# A nanobody against Lactobacillus acylphosphatase

The starting design is a 114-residue nanobody modelled against acylphosphatase from an unclassified Lactobacillus. Structures and mutational effects alike come from computation, not experiment.

Target: METWQLTVSGIVQGVGFRWSVLNLAKQMNICGTVCNNSDQTVTITLQTSLDRVNQFCTELPQKISQFARITKIHKEKLTNVAKMSSFHVLY

Starting nanobody: QVQLVESGGGLVQVGGSLRLSCVVSGSTYPIYFMGWYRQAPGKRREMVADIFGTGRKNYAGSVKGRFTISRDNAKKTSYLQMNNVKPEDTGVYYCRLFNGDDYWGQGTQVTVSS

This is the structural model for those sequences.
Amino acid sequence: METWQLTVSGIVQGVGFRWSVLNLAKQMNICGTVCNNSDQTVTITLQTSLDRVNQFCTELPQKISQFARITKIHKEKLTNVAKMSSFHVLY
Amino acid sequence: QVQLVESGGGLVQVGGSLRLSCVVSGSTYPIYFMGWYRQAPGKRREMVADIFGTGRKNYAGSVKGRFTISRDNAKKTSYLQMNNVKPEDTGVYYCRLFNGDDYWGQGTQVTVSS
């Protein structure tokens, strides 16, 4: 079980982005979290393989609203993260 | 059972400082996400600051530059250093832990006297 953290830049707050992330993660059966950052980016955590993270990143732009836009995704592998049983929005 | 115990609340003068602490007991996992939230009477609970296991910190705009969140993993403790406090900082401050499940403390009262 791998855990990957994505930092997403663009027009990603106040445009339904976190709900699109939640829906895609549920569709792909991936556990994790999504949280708005104070610098206007969004942190997404996915507990899955790198291959499925890459699939998630490829599909996400096709699932977000017309008012959202992704300009950059930074990926970082995390260690020592407890297994999550669902996908959560962290407010 | 995971439990969160906040401390450090109380009465503080405008412009003064307080340090809130949140001790986590009963968890065997590394802390993934901790936060501090507050609720004033008649208002919704709002995020004040949060911190990820990676060290990334986020702050509400109203407290940025005045409050600092930190954590001590060995003590399983999160801290909120509140400097230059204002009357609008008055409220009940809640500690939050997310490690796959979501946990909240009982809250600690902070009252800023003008």
């Amino acid at each position: 079980m791998e855990t990957w953290q994505l930092t997403v830049s663009g027009i990603v707050q106040g445009v339904g982005f976190r709900w699109s992330v939640l829906n895609l993660a549920k569709q792909m059966n991936i556990c994790g979290t999504v949280c708005n950052n104070s610098d206007q980016t969004v942190t997404i955590t996915l507990q899955t393989s790198l291959d499925r993270v890459n699939q998630f990143c490829t599909e996400l732009p096709q699932k977000i609203s017309q008012f959202a836009r992704i300009t950059k995704i930074h990926k970082e592998k995390l260690t020592n993260v407890a297994k999550m049983s669902s996908f959560h929005v962290l407010y | 059972q995971v439990q969160l115990v906040e401390s450090g609340g109380g009465l503080v003068q405008v412009g003064g400082s307080l340090r809130l602490s949140c001790v986590v007991s009963g968890s065997t996992y590394p802390i993934y996400f901790m936060g501090w939230y507050r609720q004033a009477p008649g208002k919704r609970r709002e995020m004040v600051a949060d911190i990820f296991g990676t060290g990334r910190k986020n702050y509400a705009g109203s407290v940025k530059g005045r409050f600092t969140i930190s954590r001590d993993n060995a003590k399983k403790t999160s801290y909120l250093q509140m400097n230059n406090v204002k009357p609008e900082d008055t409220g009940v401050y809640y500690c939050r832990l997310f490690n796959g499940d979501d946990y909240w403390g009982q809250g600690t009262q902070v009252t800023v006297s003008s």

Numbering is sequential along each chain, not by antibody convention. In CDR1, Pro30 rests on the target's Asn80, Tyr32 on Thr45, Val81 and Met84, and Phe33 on Leu90. CDR2 spans target residues Cys35, Asn37, Ser38, Asp39 and Thr43. In CDR3, Phe98 lies against Thr33, Met84, His88 and Leu90, while Arg96 joins framework Tyr37 in hydrogen bonding to the backbone of the target's terminal Tyr91.

## 1. P30S

The P30S mutant's predicted affinity is higher than the starting design's. Proline at this CDR1 position only packs against the target's loop residue Asn80. Serine keeps that contact and adds backbone and side-chain hydrogen bonds, plausibly because it has the amide hydrogen and hydroxyl that proline lacks. The binder's Thr54 also gains a hydrogen bond to target Gln5. This mutant becomes the working design.

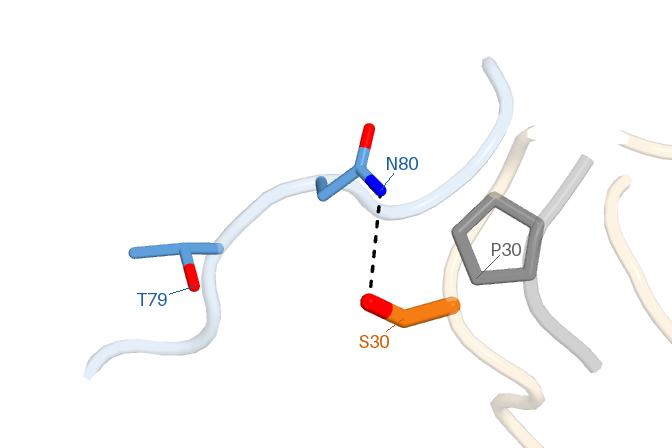
P30S near Thr79 and Asn80, with the old side chain gray, the new one orange and target residues blue. Only one of the repeated predictions is pictured each time, with dashes for its possible hydrogen bonds; some don't hold up in repeat predictions, and the text doesn't count them.

## 2. F98T

Judged against the working design, the F98T mutant's modelled hold is far looser. Phenylalanine spans the target's Thr33, Met84, His88 and Leu90, whereas threonine reaches only Leu90, probably leaving a hollow. The binder's Tyr32 also loses its hydrogen bond to Thr45 and its contact with Leu78.

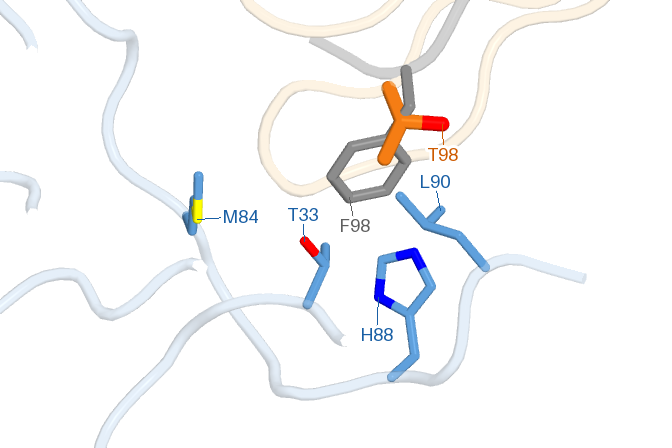
F98T with target Thr33, Met84, His88 and Leu90.

## 3. G100Y

Against the working design, G100Y likely loses heavily on predicted binding. This CDR3 glycine skims the target loop from Ala82 to Ser85. The mutant has no reliable placement, so crowding by the ring is only an inference.

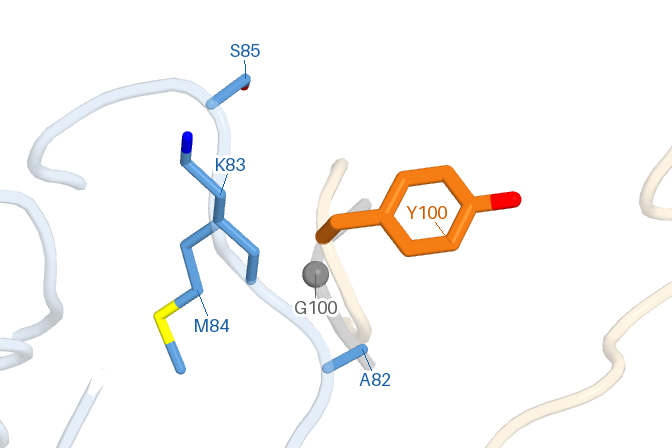
G100Y beside target Ala82, Lys83, Met84 and Ser85.

## 4. T28S/N99E

The T28S/N99E mutant's computed affinity exceeds the working design's. In CDR1, Thr28 only grazes the target's Asn80, while Ser28 hydrogen bonds to it through the backbone. In CDR3, Glu99 brushes Ala82 just as asparagine does. The binder's Tyr32 gains packing on Thr33. Neither mutation can be credited separately, and both are carried forward.

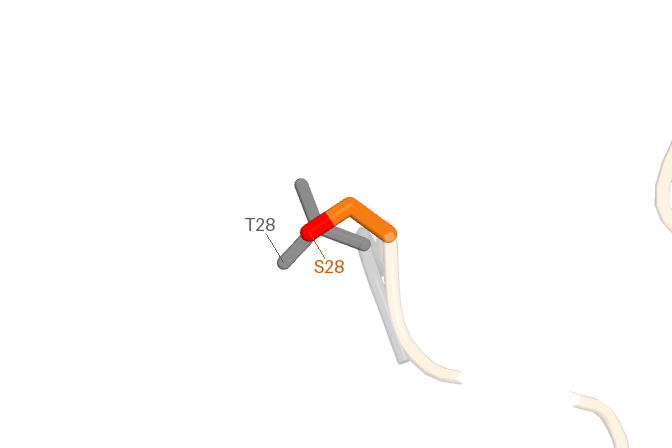
T28S, with no target residue near enough to draw.

## 5. F33W/F98Y

Relative to the working design, the F33W/F98Y mutant's predicted hold is much weaker. Both phenylalanines, in CDR1 and CDR3, touch the target's Leu90, and the mutant finds no convincing position. The larger indole or the added hydroxyl may not fit, but their effects cannot be separated.

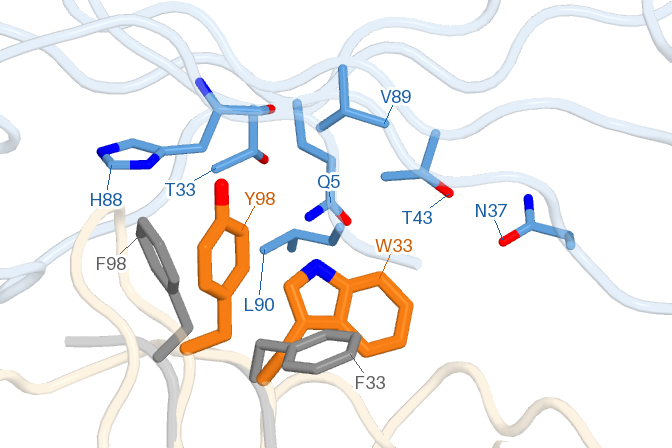
F33W/F98Y overlaid on the earlier pose, near target Thr33, His88 and Leu90.

## 6. R56T

R56T likely ties with the working design on predicted binding. In CDR2, Arg56 packs on the target's Asn37 and forms a salt bridge with Asp39; threonine merely brushes Asn37. The binder's Asn58 also loses a hydrogen bond to Ser38. The salt bridge thus seems dispensable, perhaps because water competes for both charges. The working design is unchanged.

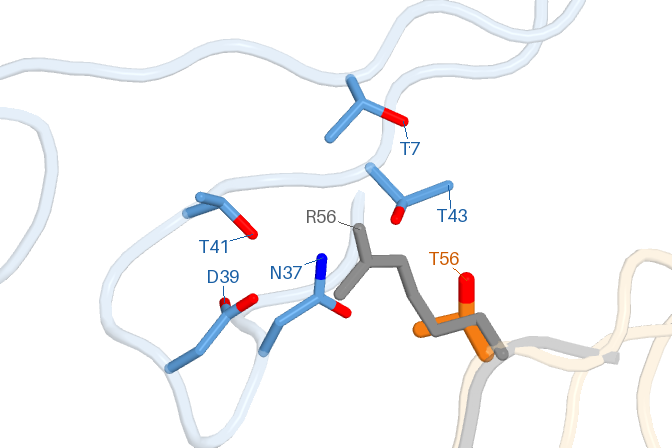
R56T near target Asn37, Asp39 and Thr43.

## 7. Y32S

The Y32S mutant's predicted affinity falls far below the working design's. Tyr32 hydrogen bonds to the target's strand residues Thr33 and Thr45 and packs against them, Leu78, Val81 and Met84. Serine offers only a backbone hydrogen bond to Gln5, apparently too short to fill this largely nonpolar site. Nearby contacts shift too, with the binder's Phe98 leaving Leu90.

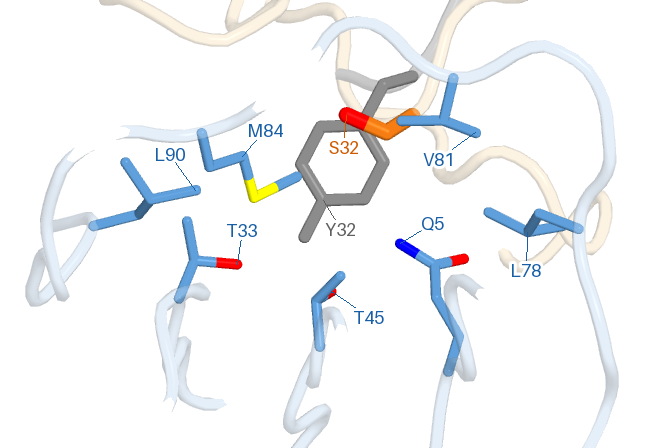
Y32S with target Gln5, Thr33, Thr45, Leu78, Val81 and Met84.

## 8. Y32N/R96L

Judged against the working design, the Y32N/R96L mutant's computed grip is far looser. No dependable complex emerges. Asparagine lacks the tyrosine ring, and leucine's side chain cannot reproduce Arg96's hydrogen bond to the target's Tyr91 backbone. Either loss could contribute.

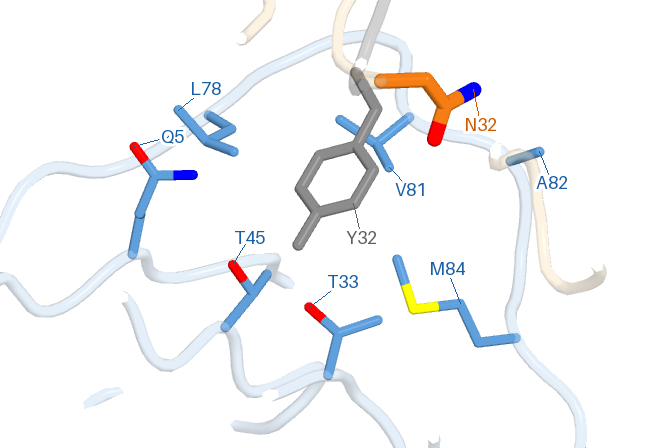
Y32N overlaid on the earlier pose, near target Thr33, Thr45, Val81 and Met84.

## 9. F52V

Against the working design, F52V likely loses on predicted binding. Valine at this CDR2 position still touches the target's Cys35 and Thr43, but presumably covers the strands less fully than a flat ring. The binder also loses hydrogen bonds from Ser30 to Asn80 and Thr54 to Gln5, and Tyr32's packing on Met84.

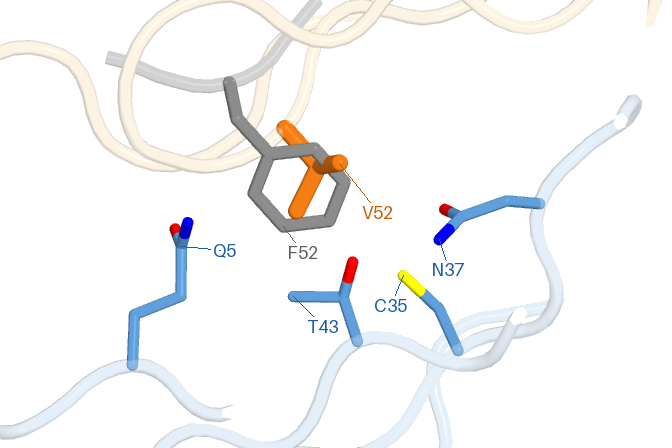
F52V with target Gln5, Cys35, Asn37 and Thr43.

## 10. G100A

The G100A mutant's modelled affinity is much lower than the working design's. Alanine grazes nearly the same target residues as glycine, while the binder's Glu99 gains packing on Ala82 and Tyr32 loses Val81. These shifts hardly explain the drop. Since tyrosine also fares badly here, CDR3 may need glycine's small size or backbone freedom.

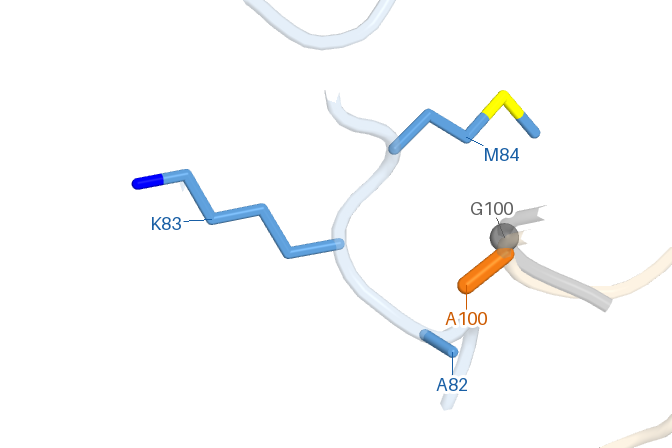
G100A beside target Ala82, Lys83 and Met84.

## 11. F33V

Compared with the working design, the F33V mutant's predicted hold is far looser. Phe33 packs on the target's Leu90, and with valine the complex cannot be placed reliably. The ring may provide reach that a short, branched side chain lacks.

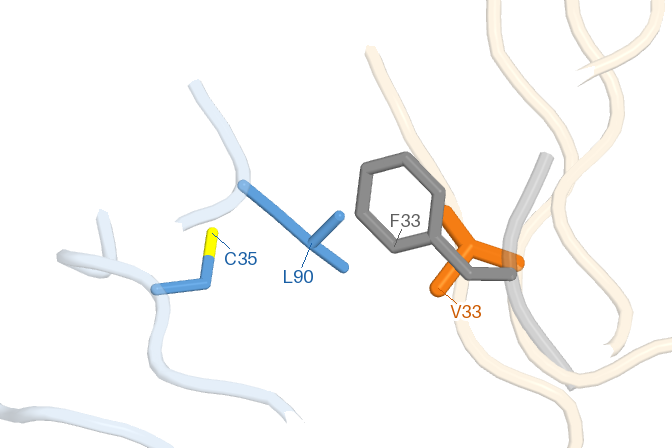
F33V with target Cys35 and Leu90.

## 12. Y32K

Y32K likely loses to the working design by a wide margin in predicted binding. Its docking is too uncertain to assign contacts. A flexible, charged lysine is presumably a poor substitute for a ring lying against the target's Leu78, Val81 and Met84.

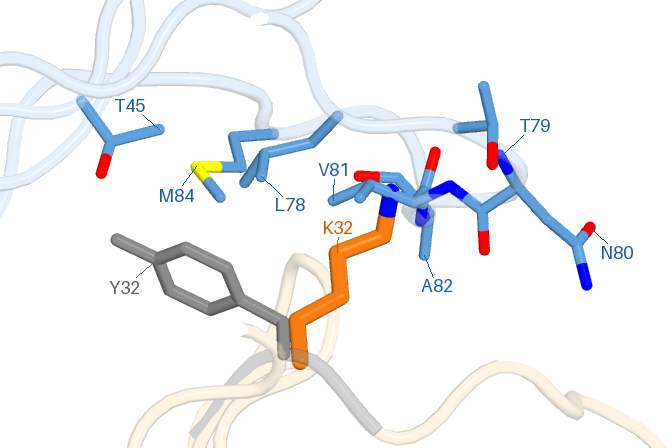
Y32K overlaid on the earlier pose, near target Thr45, Leu78, Val81 and Met84.

## 13. R56I

The R56I mutant's computed affinity is higher than the working design's. Isoleucine gives up arginine's salt bridge to the target's Asp39 and lightly touches Gln5, Thr7, Asn37 and Thr43. The binder's Asn58 again loses a hydrogen bond to Ser38. Isoleucine may cover this strand surface better than the smaller, polar threonine, though such faint contacts do not fully explain the gain. R56I joins the working design.

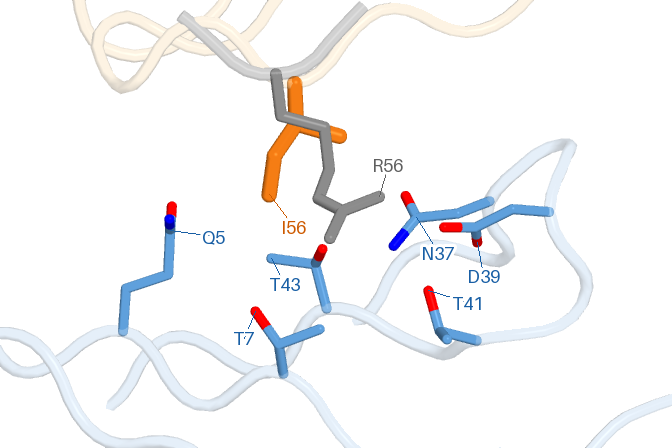
R56I with target Gln5, Thr7, Asn37, Asp39 and Thr43.

## 14. Y32L

Judged against the working design, the Y32L mutant's modelled hold is looser. Of tyrosine's contacts, leucine keeps only packing on the target's Thr45. The binder's Thr54 gains packing on Gln5 and Glu76, and Ser30 trades a hydrogen bond to Asn80 for one to the Thr79 backbone. The penalty is milder than with serine or lysine, suggesting that nonpolar bulk partly replaces the ring.

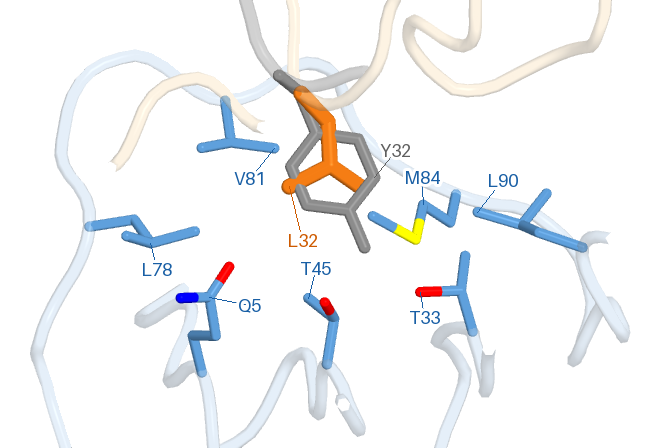
Y32L with target Thr33, Thr45, Leu78, Val81 and Met84.

## 15. S30L/F33W

Against the working design, S30L/F33W likely loses badly on predicted binding. The mutant has no trustworthy arrangement on the target. Leucine removes the hydroxyl beside the target's Asn80, and tryptophan enlarges the ring at Leu90. Both mutants containing F33W fare poorly, but neither isolates it.

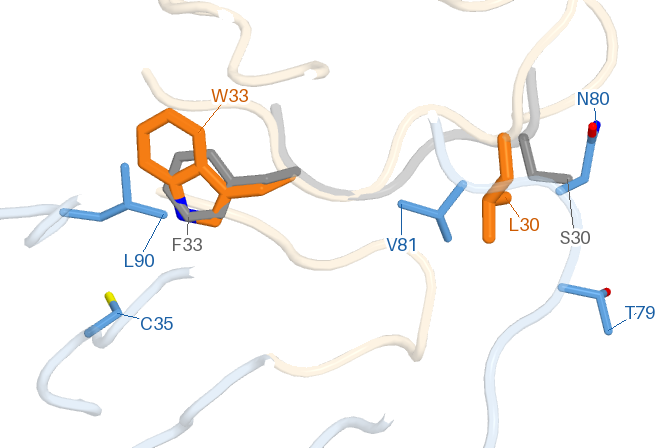
S30L/F33W near target Cys35, Asn80, Val81 and Leu90.

## 16. Y32R

The Y32R mutant's predicted affinity is far lower than the working design's. Arginine retains hydrogen bonds to the target's Thr33 and Thr45 and packs on Thr45 and Met84, but misses Leu78 and Val81. The binder also loses a Ser30 hydrogen bond to Asn80 and Tyr37's packing on Tyr91. Matching tyrosine's hydrogen bonds seems insufficient, and a charge here may be costly.

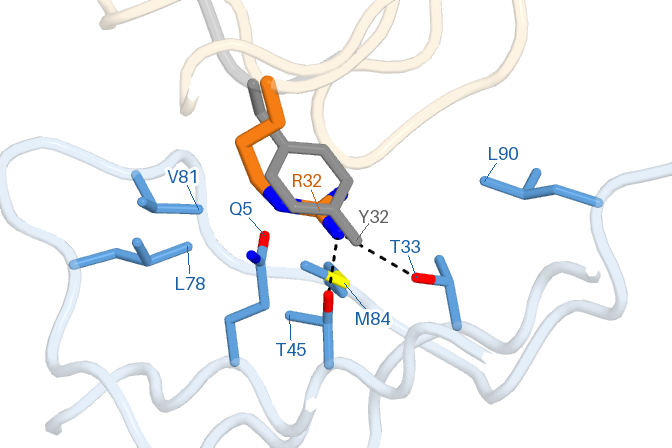
Y32R with target Thr33, Thr45, Leu78, Val81 and Met84.

## 17. S30T/F52I

Relative to the working design, the S30T/F52I mutant's computed hold is much looser. Thr30 keeps the packing and backbone pairing with the target's Asn80, but its other hydrogen bond moves to the Thr79 backbone. Ile52 still touches Cys35 and Thr43, while the binder's Tyr37 loses packing on Tyr91. Losing the ring may matter, as with F52V, but these contacts neither explain the severity nor assign it to one mutation.

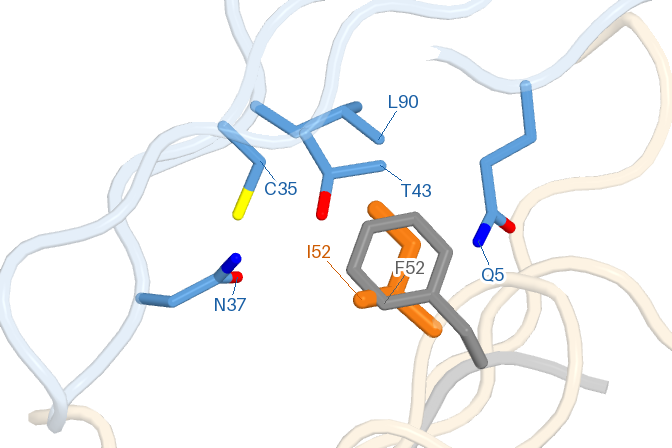
F52I near target Cys35, Asn37 and Thr43.

## 18. Y29S

Against the working design, Y29S likely loses heavily on predicted binding. In CDR1, Tyr29 lies along the target's Asn80, Val81 and Ala82, whereas serine reaches only Ala82. The binder's Tyr32 also loses packing on Thr33, and Thr54's new packing on Gln5 apparently cannot offset the uncovered loop.

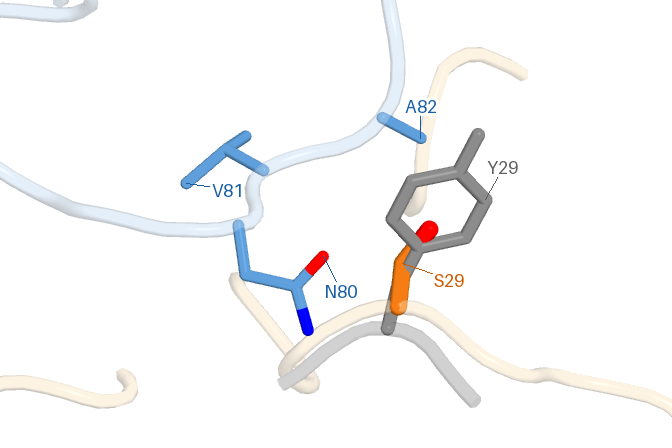
Y29S with target Asn80, Val81 and Ala82.

## What the target asks of a binder

The best design is T28S/P30S/R56I/N99E, with a confidently modelled interface and far better predicted binding than the start.

Final nanobody: QVQLVESGGGLVQVGGSLRLSCVVSGSSYSIYFMGWYRQAPGKRREMVADIFGTGIKNYAGSVKGRFTISRDNAKKTSYLQMNNVKPEDTGVYYCRLFEGDDYWGQGTQVTVSS

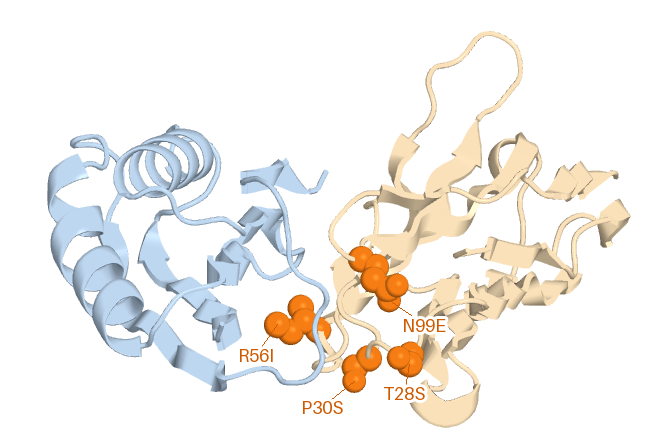
The final complex, with the target pale blue, the nanobody pale orange and the changed side chains as orange spheres.

The predictions favor an aromatic interface on the binder: Tyr32 between the target's threonines and its nonpolar loop residues, Phe98 across Met84, His88 and Leu90, Phe33 on Leu90, Phe52 on Cys35 and Thr43, and Tyr29 along Asn80 to Ala82. Position 32 appears to need both a ring and a hydrogen-bonding tip.

Around these rings, they favor Ser30 bonding to the target's Asn80, isoleucine over a salt-bridging arginine at 56, and glycine at 100. Ser28 and Glu99 are supported only as a pair. The binder's Tyr37 and Arg96 hold the target's terminus, and Thr54, Asn58 and Tyr59 add hydrogen bonds, though none is tested alone.

The changes to avoid are shrinking the rings, placing a positive charge at 32 and adding a side chain at 100. Enlarging the rings at 33 and 98 also looks unfavorable, although that evidence comes only from double mutants.